Designing a minibinder for a Staphylococcus aureus antiterminator

The surface this binder covers is made largely of β-strands and their flanking loops, with hydrophobic side chains lying among polar and charged ones. It belongs to the glycerol uptake operon antiterminator regulatory protein of Staphylococcus aureus.

The target sequence, which may be a single domain of the protein: MNNNILPAIRNIKDLEKLIKTDYKMCVLLDMHIGHIKSIMELLKQNHIECFIHIDLIKGLSHDEFASEFIIQQYKPKGIVSTKSKVIKKRNH

The starting minibinder, 67 residues long: MDELDVAIFPSEEELEELEKIDDDEEYYRKALKIAKKMMRENGLPIPKKLRVGVIDPNGEMVSPFPN

Co-folded model of the target and the binder:
Amino acid sequence: MNNNILPAIRNIKDLEKLIKTDYKMCVLLDMHIGHIKSIMELLKQNHIECFIHIDLIKGLSHDEFASEFIIQQYKPKGIVSTKSKVIKKRNH
Amino acid sequence: MDELDVAIFPSEEELEELEKIDDDEEYYRKALKIAKKMMRENGLPIPKKLRVGVIDPNGEMVSPFPN
Repeated sequence: MNNNILPAIRNIKDLEKLIKTDYKMCVLLDMHIGHIKSIMELLKQNHIECFIHIDLIKGLSHDEFASEFIIQQYKPKGIVSTKSKVIKKRNH
Repeated sequence: MDELDVAIFPSEEELEELEKIDDDEEYYRKALKIAKKMMRENGLPIPKKLRVGVIDPNGEMVSPFPN
């Protein structure tokens, strides 16, 4: 499974389209933090893993503490961010 | 009608090719070509309506999805 291309999920409608495919991974973009739990539950039910683009989640501070919360709460495959503090630049 | 939105994480080489393109339509057409190549390499059918966003190695969305 290559991580160079991922279906983008911004709402339930996008998830419904994804379920019709053979993709097993996606990236969450442009959604309200209040919807993430429901999306994550549906993804797990359909055996799909996801990355969360934390800078594009509405209702969430976009800092390193928010990324720690998201990781602990939902345990995504990974985090995508444009902010260096969130990504912890050049992680090894 | 099949449709799918995808985010691509191009290689440094692919990003350099994109950065050379000043025209927005030509840029997006190249990004679409890259996405279709990636889909073919994964054995995935290309939908009738494919929309592409480009994310760089820093996680920045450098080309948003078109409307």

At the outset, the binder's first strand and the loop after it form backbone hydrogen bonds with target N4, L6 and A8, while its second helix rests against target I5. Each candidate makes a swap in the reference, meaning the best design so far. All structures and binding effects here are computed rather than measured.

Candidate 1. Problem: Does E3→W gain or lose affinity relative to the reference? Solution: It loses predicted affinity. On the binder's first strand, E3 lies against target K17 and forms a salt bridge with it. Tryptophan still touches the lysine but cannot pair with its charge. The binder also repositions, losing hydrogen bonds to target N2 and H53, so the cost may extend beyond the salt bridge. We keep E3.

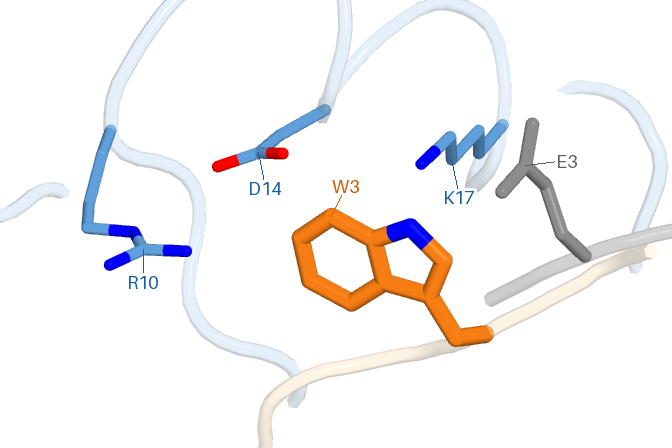
E3→W beside target R10, D14 and K17, with the old side chain in gray, the new one in orange and target residues in blue. Dashes in these pictures mark polar contacts in a single prediction; a bond that most other predictions lack is treated as absent in the text.

Candidate 2. Problem: How does binding shift, if at all, with F9→A? Solution: Predicted binding stays about level. Just past the first strand, alanine retains the backbone hydrogen bond to target N4 but gives up phenylalanine's contact with target L6. The binder moves, losing its salt bridge to target K17 while its M61 gains a backbone bond to target S81. These changes may offset each other, and the reference stands.

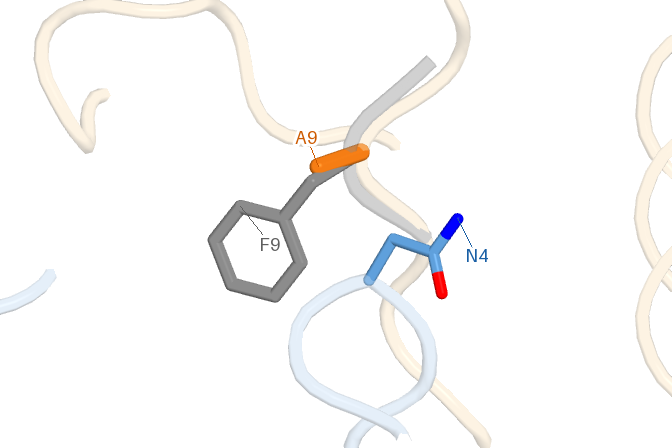
F9→A near target N4, with the old binder overlaid on the new pose.

Candidate 3. Problem: True or false: M39→Y would favor binding. Solution: False; it is predicted to disfavor binding. M39, in the second helix, leans on target I5. Tyrosine does too, but the binder settles differently, and its first strand loses contact with target K17 and Y23. The rigid ring may fit only at the expense of other parts of the interface, despite new contacts with target F51 and V80. The swap is dropped.

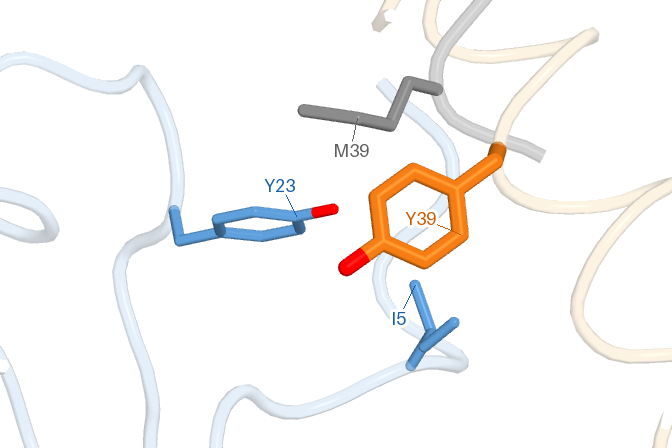
M39→Y with target I5 and Y23.

Candidate 4. Problem: If we make M39→V, do we lose affinity? Solution: Yes, predicted affinity falls. The shorter, branched valine hardly reaches target I5, and the salt bridge to target K17 and hydrogen bond to target N2 disappear. Together with the tyrosine result, this suggests that the position needs methionine's combination of reach and flexibility. M39 stays.

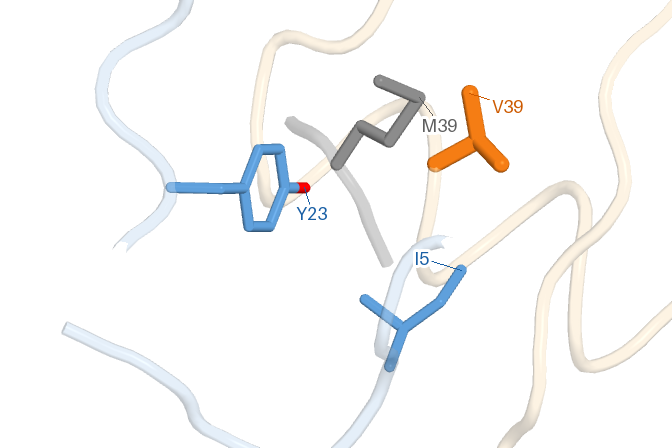
M39→V with target I5 and Y23.

Candidate 5. Problem: Is affinity lost or gained with A7→Y? Solution: Predicted affinity is gained. This first-strand position keeps its backbone hydrogen bond to target L6, and the ring now reaches target V27 and L29. Covering hydrophobic surface beyond alanine's reach is a likely source of the benefit. As the binder adjusts, its V6 meets target L6 and P7 and its F9 meets target F51, although the salt bridge to target K17 is lost. Y7 joins the reference.

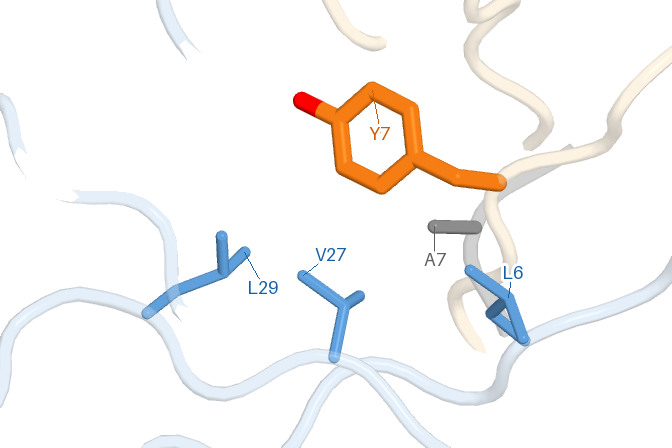
A7→Y with target L6, V27 and L29.

Candidate 6. Problem: Which way, if either, does F9→M move binding? Solution: Computed binding moves upward. Methionine keeps the backbone bond to target N4 and touches target N4, L6 and F51 just as phenylalanine does, so local contacts do not explain the gain. A flexible chain may simply fit more comfortably. Elsewhere, binder D24 gains a salt bridge to target R90, while some packing is lost, including binder Y7 against target L29. M9 is carried forward with Y7.

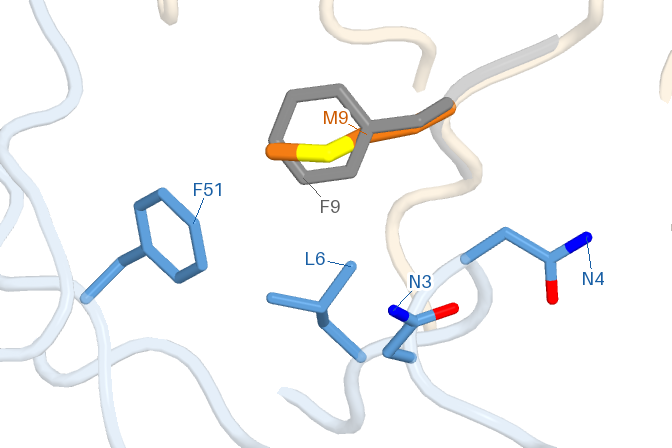
F9→M among target N3, N4, L6 and F51.

Candidate 7. Problem: True or false: L44→W would help binding. Solution: False; modelled binding weakens. In the loop after the second helix, leucine sits against target N2, D22 and Y23. Tryptophan keeps Y23 but exchanges the others for target I5. The binder gains contact with target L29, yet its I21, D24 and Y27 all lose interactions with target R90. The bulky indole may disturb the fit well beyond its own loop, and we keep L44.

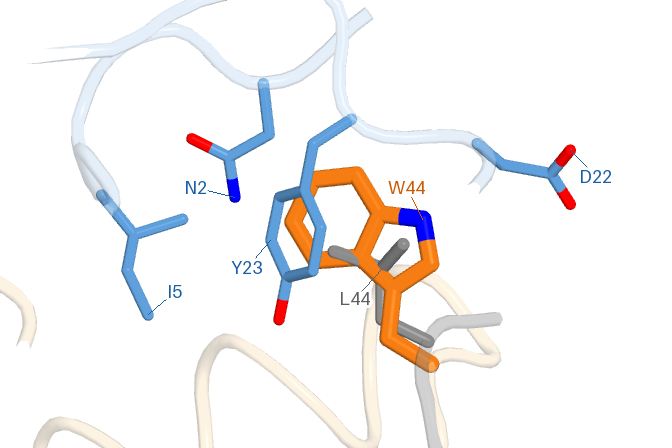
L44→W with target N2, I5, D22 and Y23.

Candidate 8. Problem: Does making D5→I cost us affinity? Solution: Yes, affinity is predicted to drop. Either residue at this first-strand position makes a backbone bond to target A8, but only aspartate forms a salt bridge with target R10. Isoleucine's added packing against A8 appears to be a poor substitute for that charge pair. Some contacts with target Y23 and R90 go as well. D5 remains.

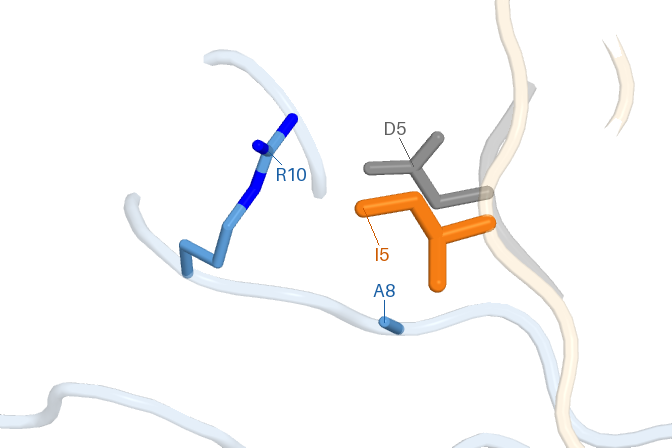
D5→I beside target A8 and R10.

Candidate 9. Problem: Does G59→H bring a gain or a loss in affinity? Solution: Neither is predicted. This loop residue keeps its backbone hydrogen bond to target S81, and the histidine ring adds contact with target F51 and V80. Elsewhere, binder Y7 regains target L29, while binder D24 loses its salt bridge to target R90. The extra packing brings no clear net benefit, so G59 stays.

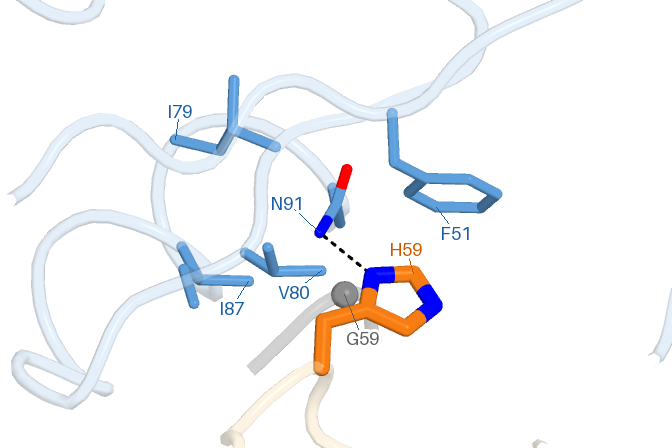
G59→H with target F51, I79, V80, I87 and N91.

Candidate 10. Problem: How does binding respond to I8→A? Solution: It hardly shifts in the prediction. Although I8 belongs to the first strand, it only grazes target N4 in the reference, and alanine just brushes target N4 and I5. There seems to be little packing to lose. Binder N42 gains a hydrogen bond to target N4, and binder D24 loses its pairing with target R90. The reference is unchanged.

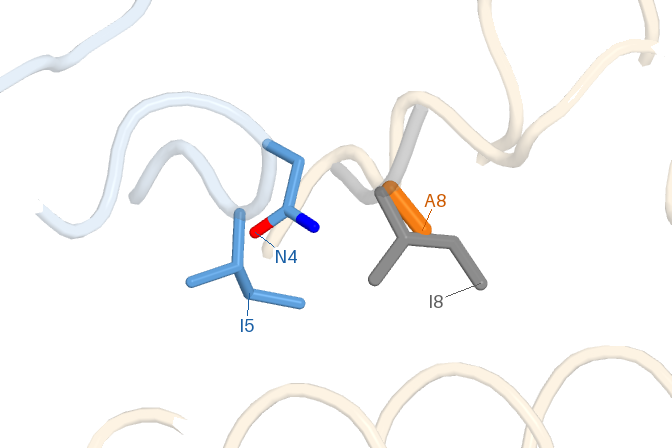
I8→A next to target N4 and I5.

Candidate 11. Problem: True or false: relative to the reference, G53→A would favor binding. Solution: True, according to the prediction. Neither residue at this second-strand position makes lasting contact with the target, so the effect is presumably indirect. Alanine restricts the backbone more than glycine does and may steady the binder's fold. The only new contact is between binder I8 and target I5, which does not establish the cause. A53 enters the reference alongside Y7 and M9.

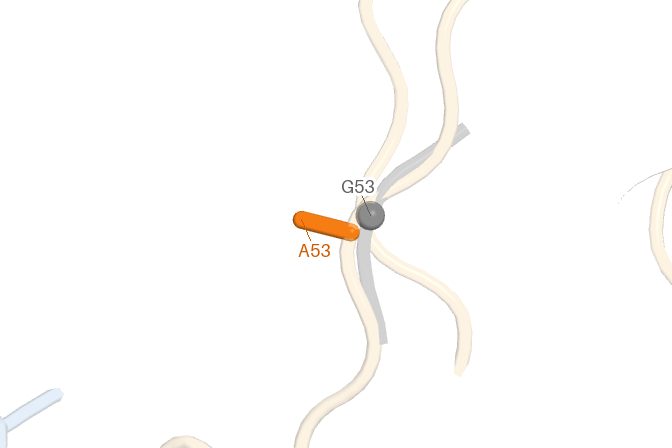
G53→A, with no target residue close enough to be drawn.

Candidate 12. Problem: If we make I21→W, does affinity suffer? Solution: No, predicted affinity is kept. In the loop between the helices, I21 forms a hydrogen bond to target R90 through its backbone. With tryptophan that bond disappears, as does the contact between binder I8 and target I5, and the ring finds no consistent partner. Neither lost interaction looks essential, but the swap offers no advantage and is set aside.

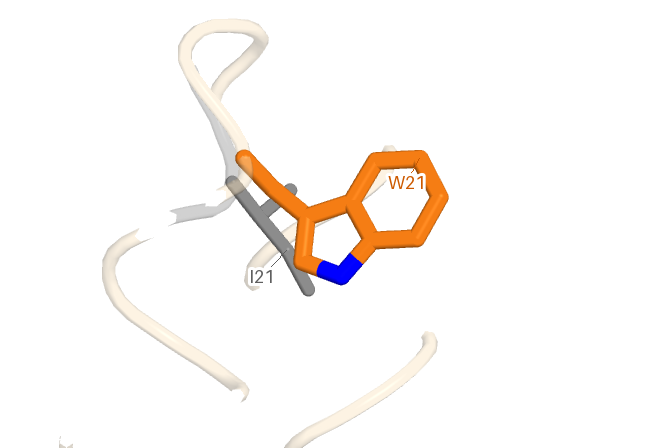
I21→W, with no target residue within drawing range.

Candidate 13. Problem: Does N67→S lose or gain affinity? Solution: The computation shows neither gain nor loss. This is the binder's last residue, and neither asparagine nor serine engages the target in a sustained way. Exchanging small polar side chains at a chain end plausibly leaves the interface alone. We retain N67.

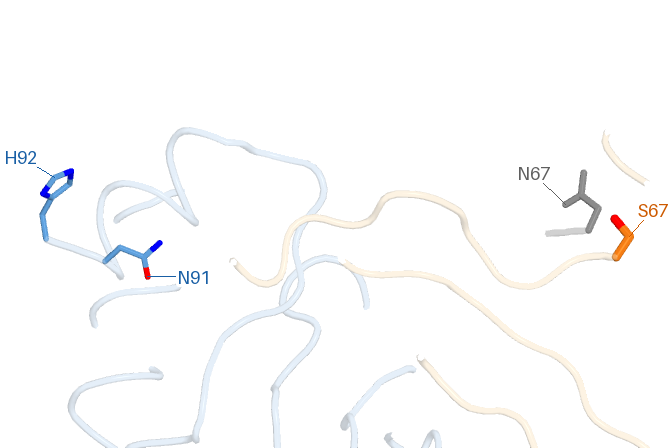
N67→S near target N91 and H92.

Candidate 14. Problem: What shift in binding, if any, comes with E19→W? Solution: Essentially none is predicted. E19 sits in the first helix without a regular partner on the target, and tryptophan finds none either. A large hydrophobic side chain probably has little to offer where it has no target surface to rest on. E19 stays.

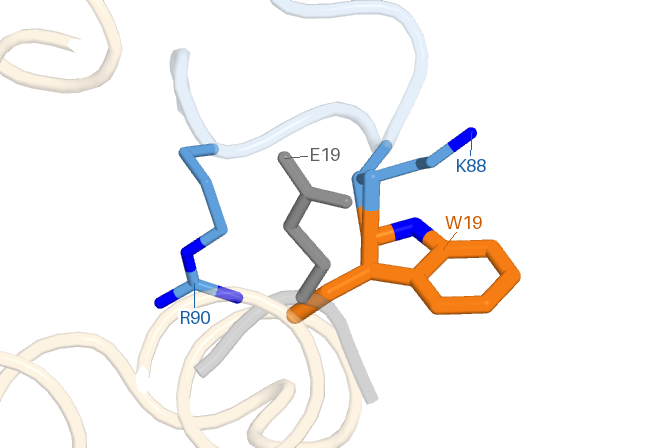
E19→W with target K88 and R90.

Candidate 15. Problem: True or false: D22→G would strengthen binding. Solution: False; binding is expected to be about the same. Glycine removes the salt bridge between the binder's loop residue D22 and target K89, while binder Y7 picks up contact with target H53. That contact may compensate, or the charge pair may be worth little, as is common when water competes for both partners. The reference keeps D22.

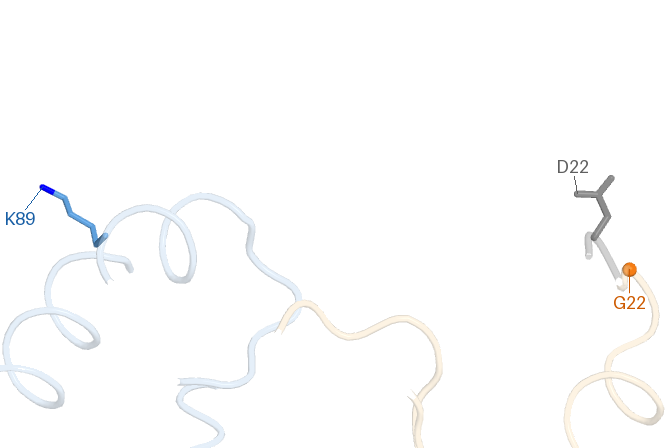
D22→G beside target K89.

Candidate 16. Problem: Do we give up affinity with E60→Q? Solution: No, modelled affinity holds. Loop residue E60 lies along target K83 and pairs with its charge. Glutamine, similar in size but neutral, loses those interactions and only skims target S81, while binder Y7 gains contact with target A8. This salt bridge also seems dispensable, though with no improvement we leave E60 in place.

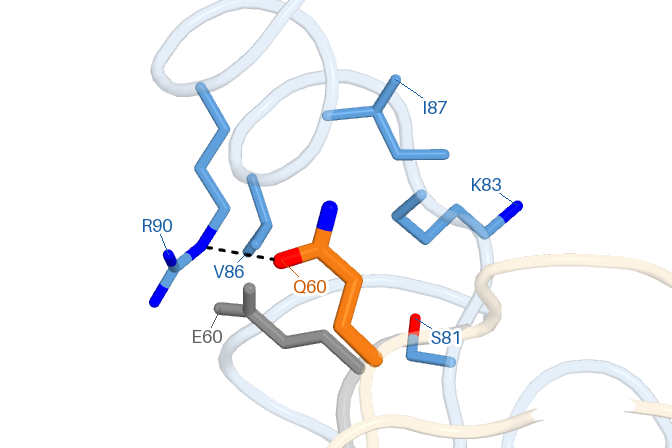
E60→Q with target S81, K83, V86, I87 and R90.

Candidate 17. Problem: Is affinity gained or lost with I21→T? Solution: Neither, in the prediction. Small, polar threonine loses the loop's backbone hydrogen bond to target R90, just as tryptophan does. Similar outcomes from such different side chains suggest a tolerant position. The swap is not carried forward.

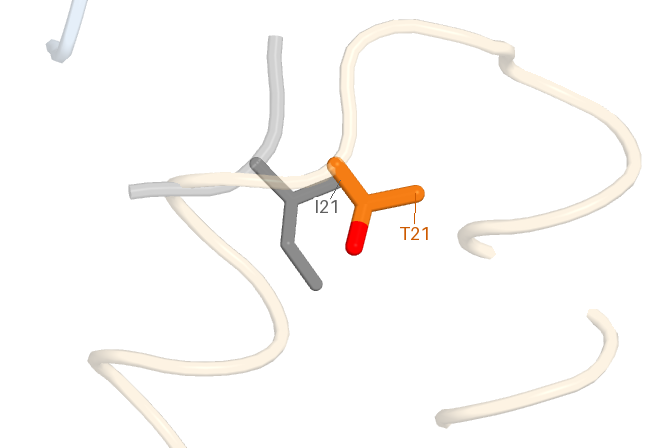
I21→T, with no target residue near enough to show.

Candidate 18. Problem: How does S63→L shift binding, if at all? Solution: Computed binding stays about where it is. Serine in this loop makes only glancing contact with target R90, and leucine has no persistent contact at all. The added hydrophobic surface apparently goes unused, and S63 remains.

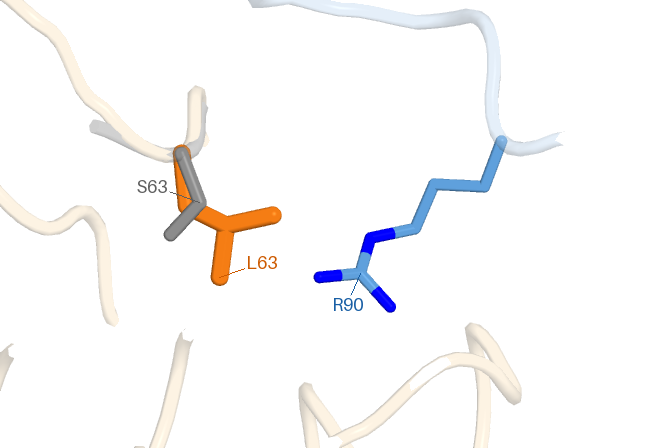
S63→L near target R90.

The best design overall is A7→Y + F9→M + G53→A. It is predicted to bind far better than the starting design, and its interface is modelled with confidence.

Its sequence: MDELDVYIMPSEEELEELEKIDDDEEYYRKALKIAKKMMRENGLPIPKKLRVAVIDPNGEMVSPFPN

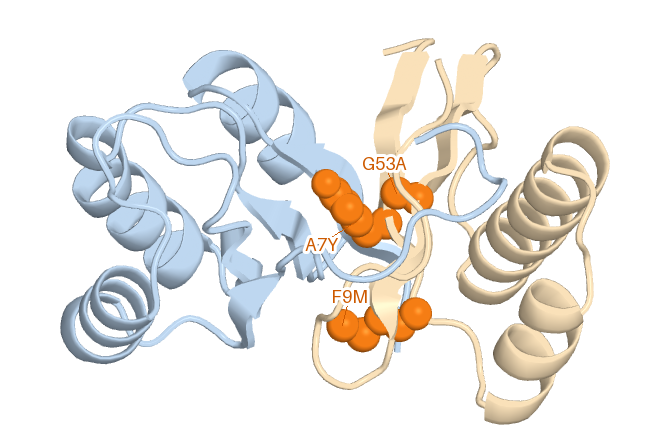
The whole final complex, with the target in pale blue, the binder in pale orange and the side chains changed by A7→Y + F9→M + G53→A as orange spheres.

So what does this target want from a binder? The predictions favor a strand that pairs with the backbone of target N4, L6 and A8 and carries side chains matched to their surroundings. That means an acidic residue at binder position 5 facing target R10, an aromatic one such as tyrosine at position 7 over target V27, and a flexible methionine at position 9 beside target N4 and F51.

Around that strand, they favor medium-sized hydrophobic side chains: binder M39 against target I5, and binder L44 against target D22 and Y23. Binder G59 and M61 add backbone bonds to target S81. Away from direct contact, alanine is preferred to glycine at binder position 53, perhaps because it supports the fold.

The predictions argue against the large rings tried at binder positions 39 and 44, a short valine at 39, and a hydrophobic replacement for D5. Tryptophan at position 3 also fares poorly, even though the final design does without the salt bridge to target K17. The loop charge pairs with target K83 and K89 can each be given up at little predicted cost, and adding bulk at binder positions 19, 21, 59 or 63 earns no clear benefit.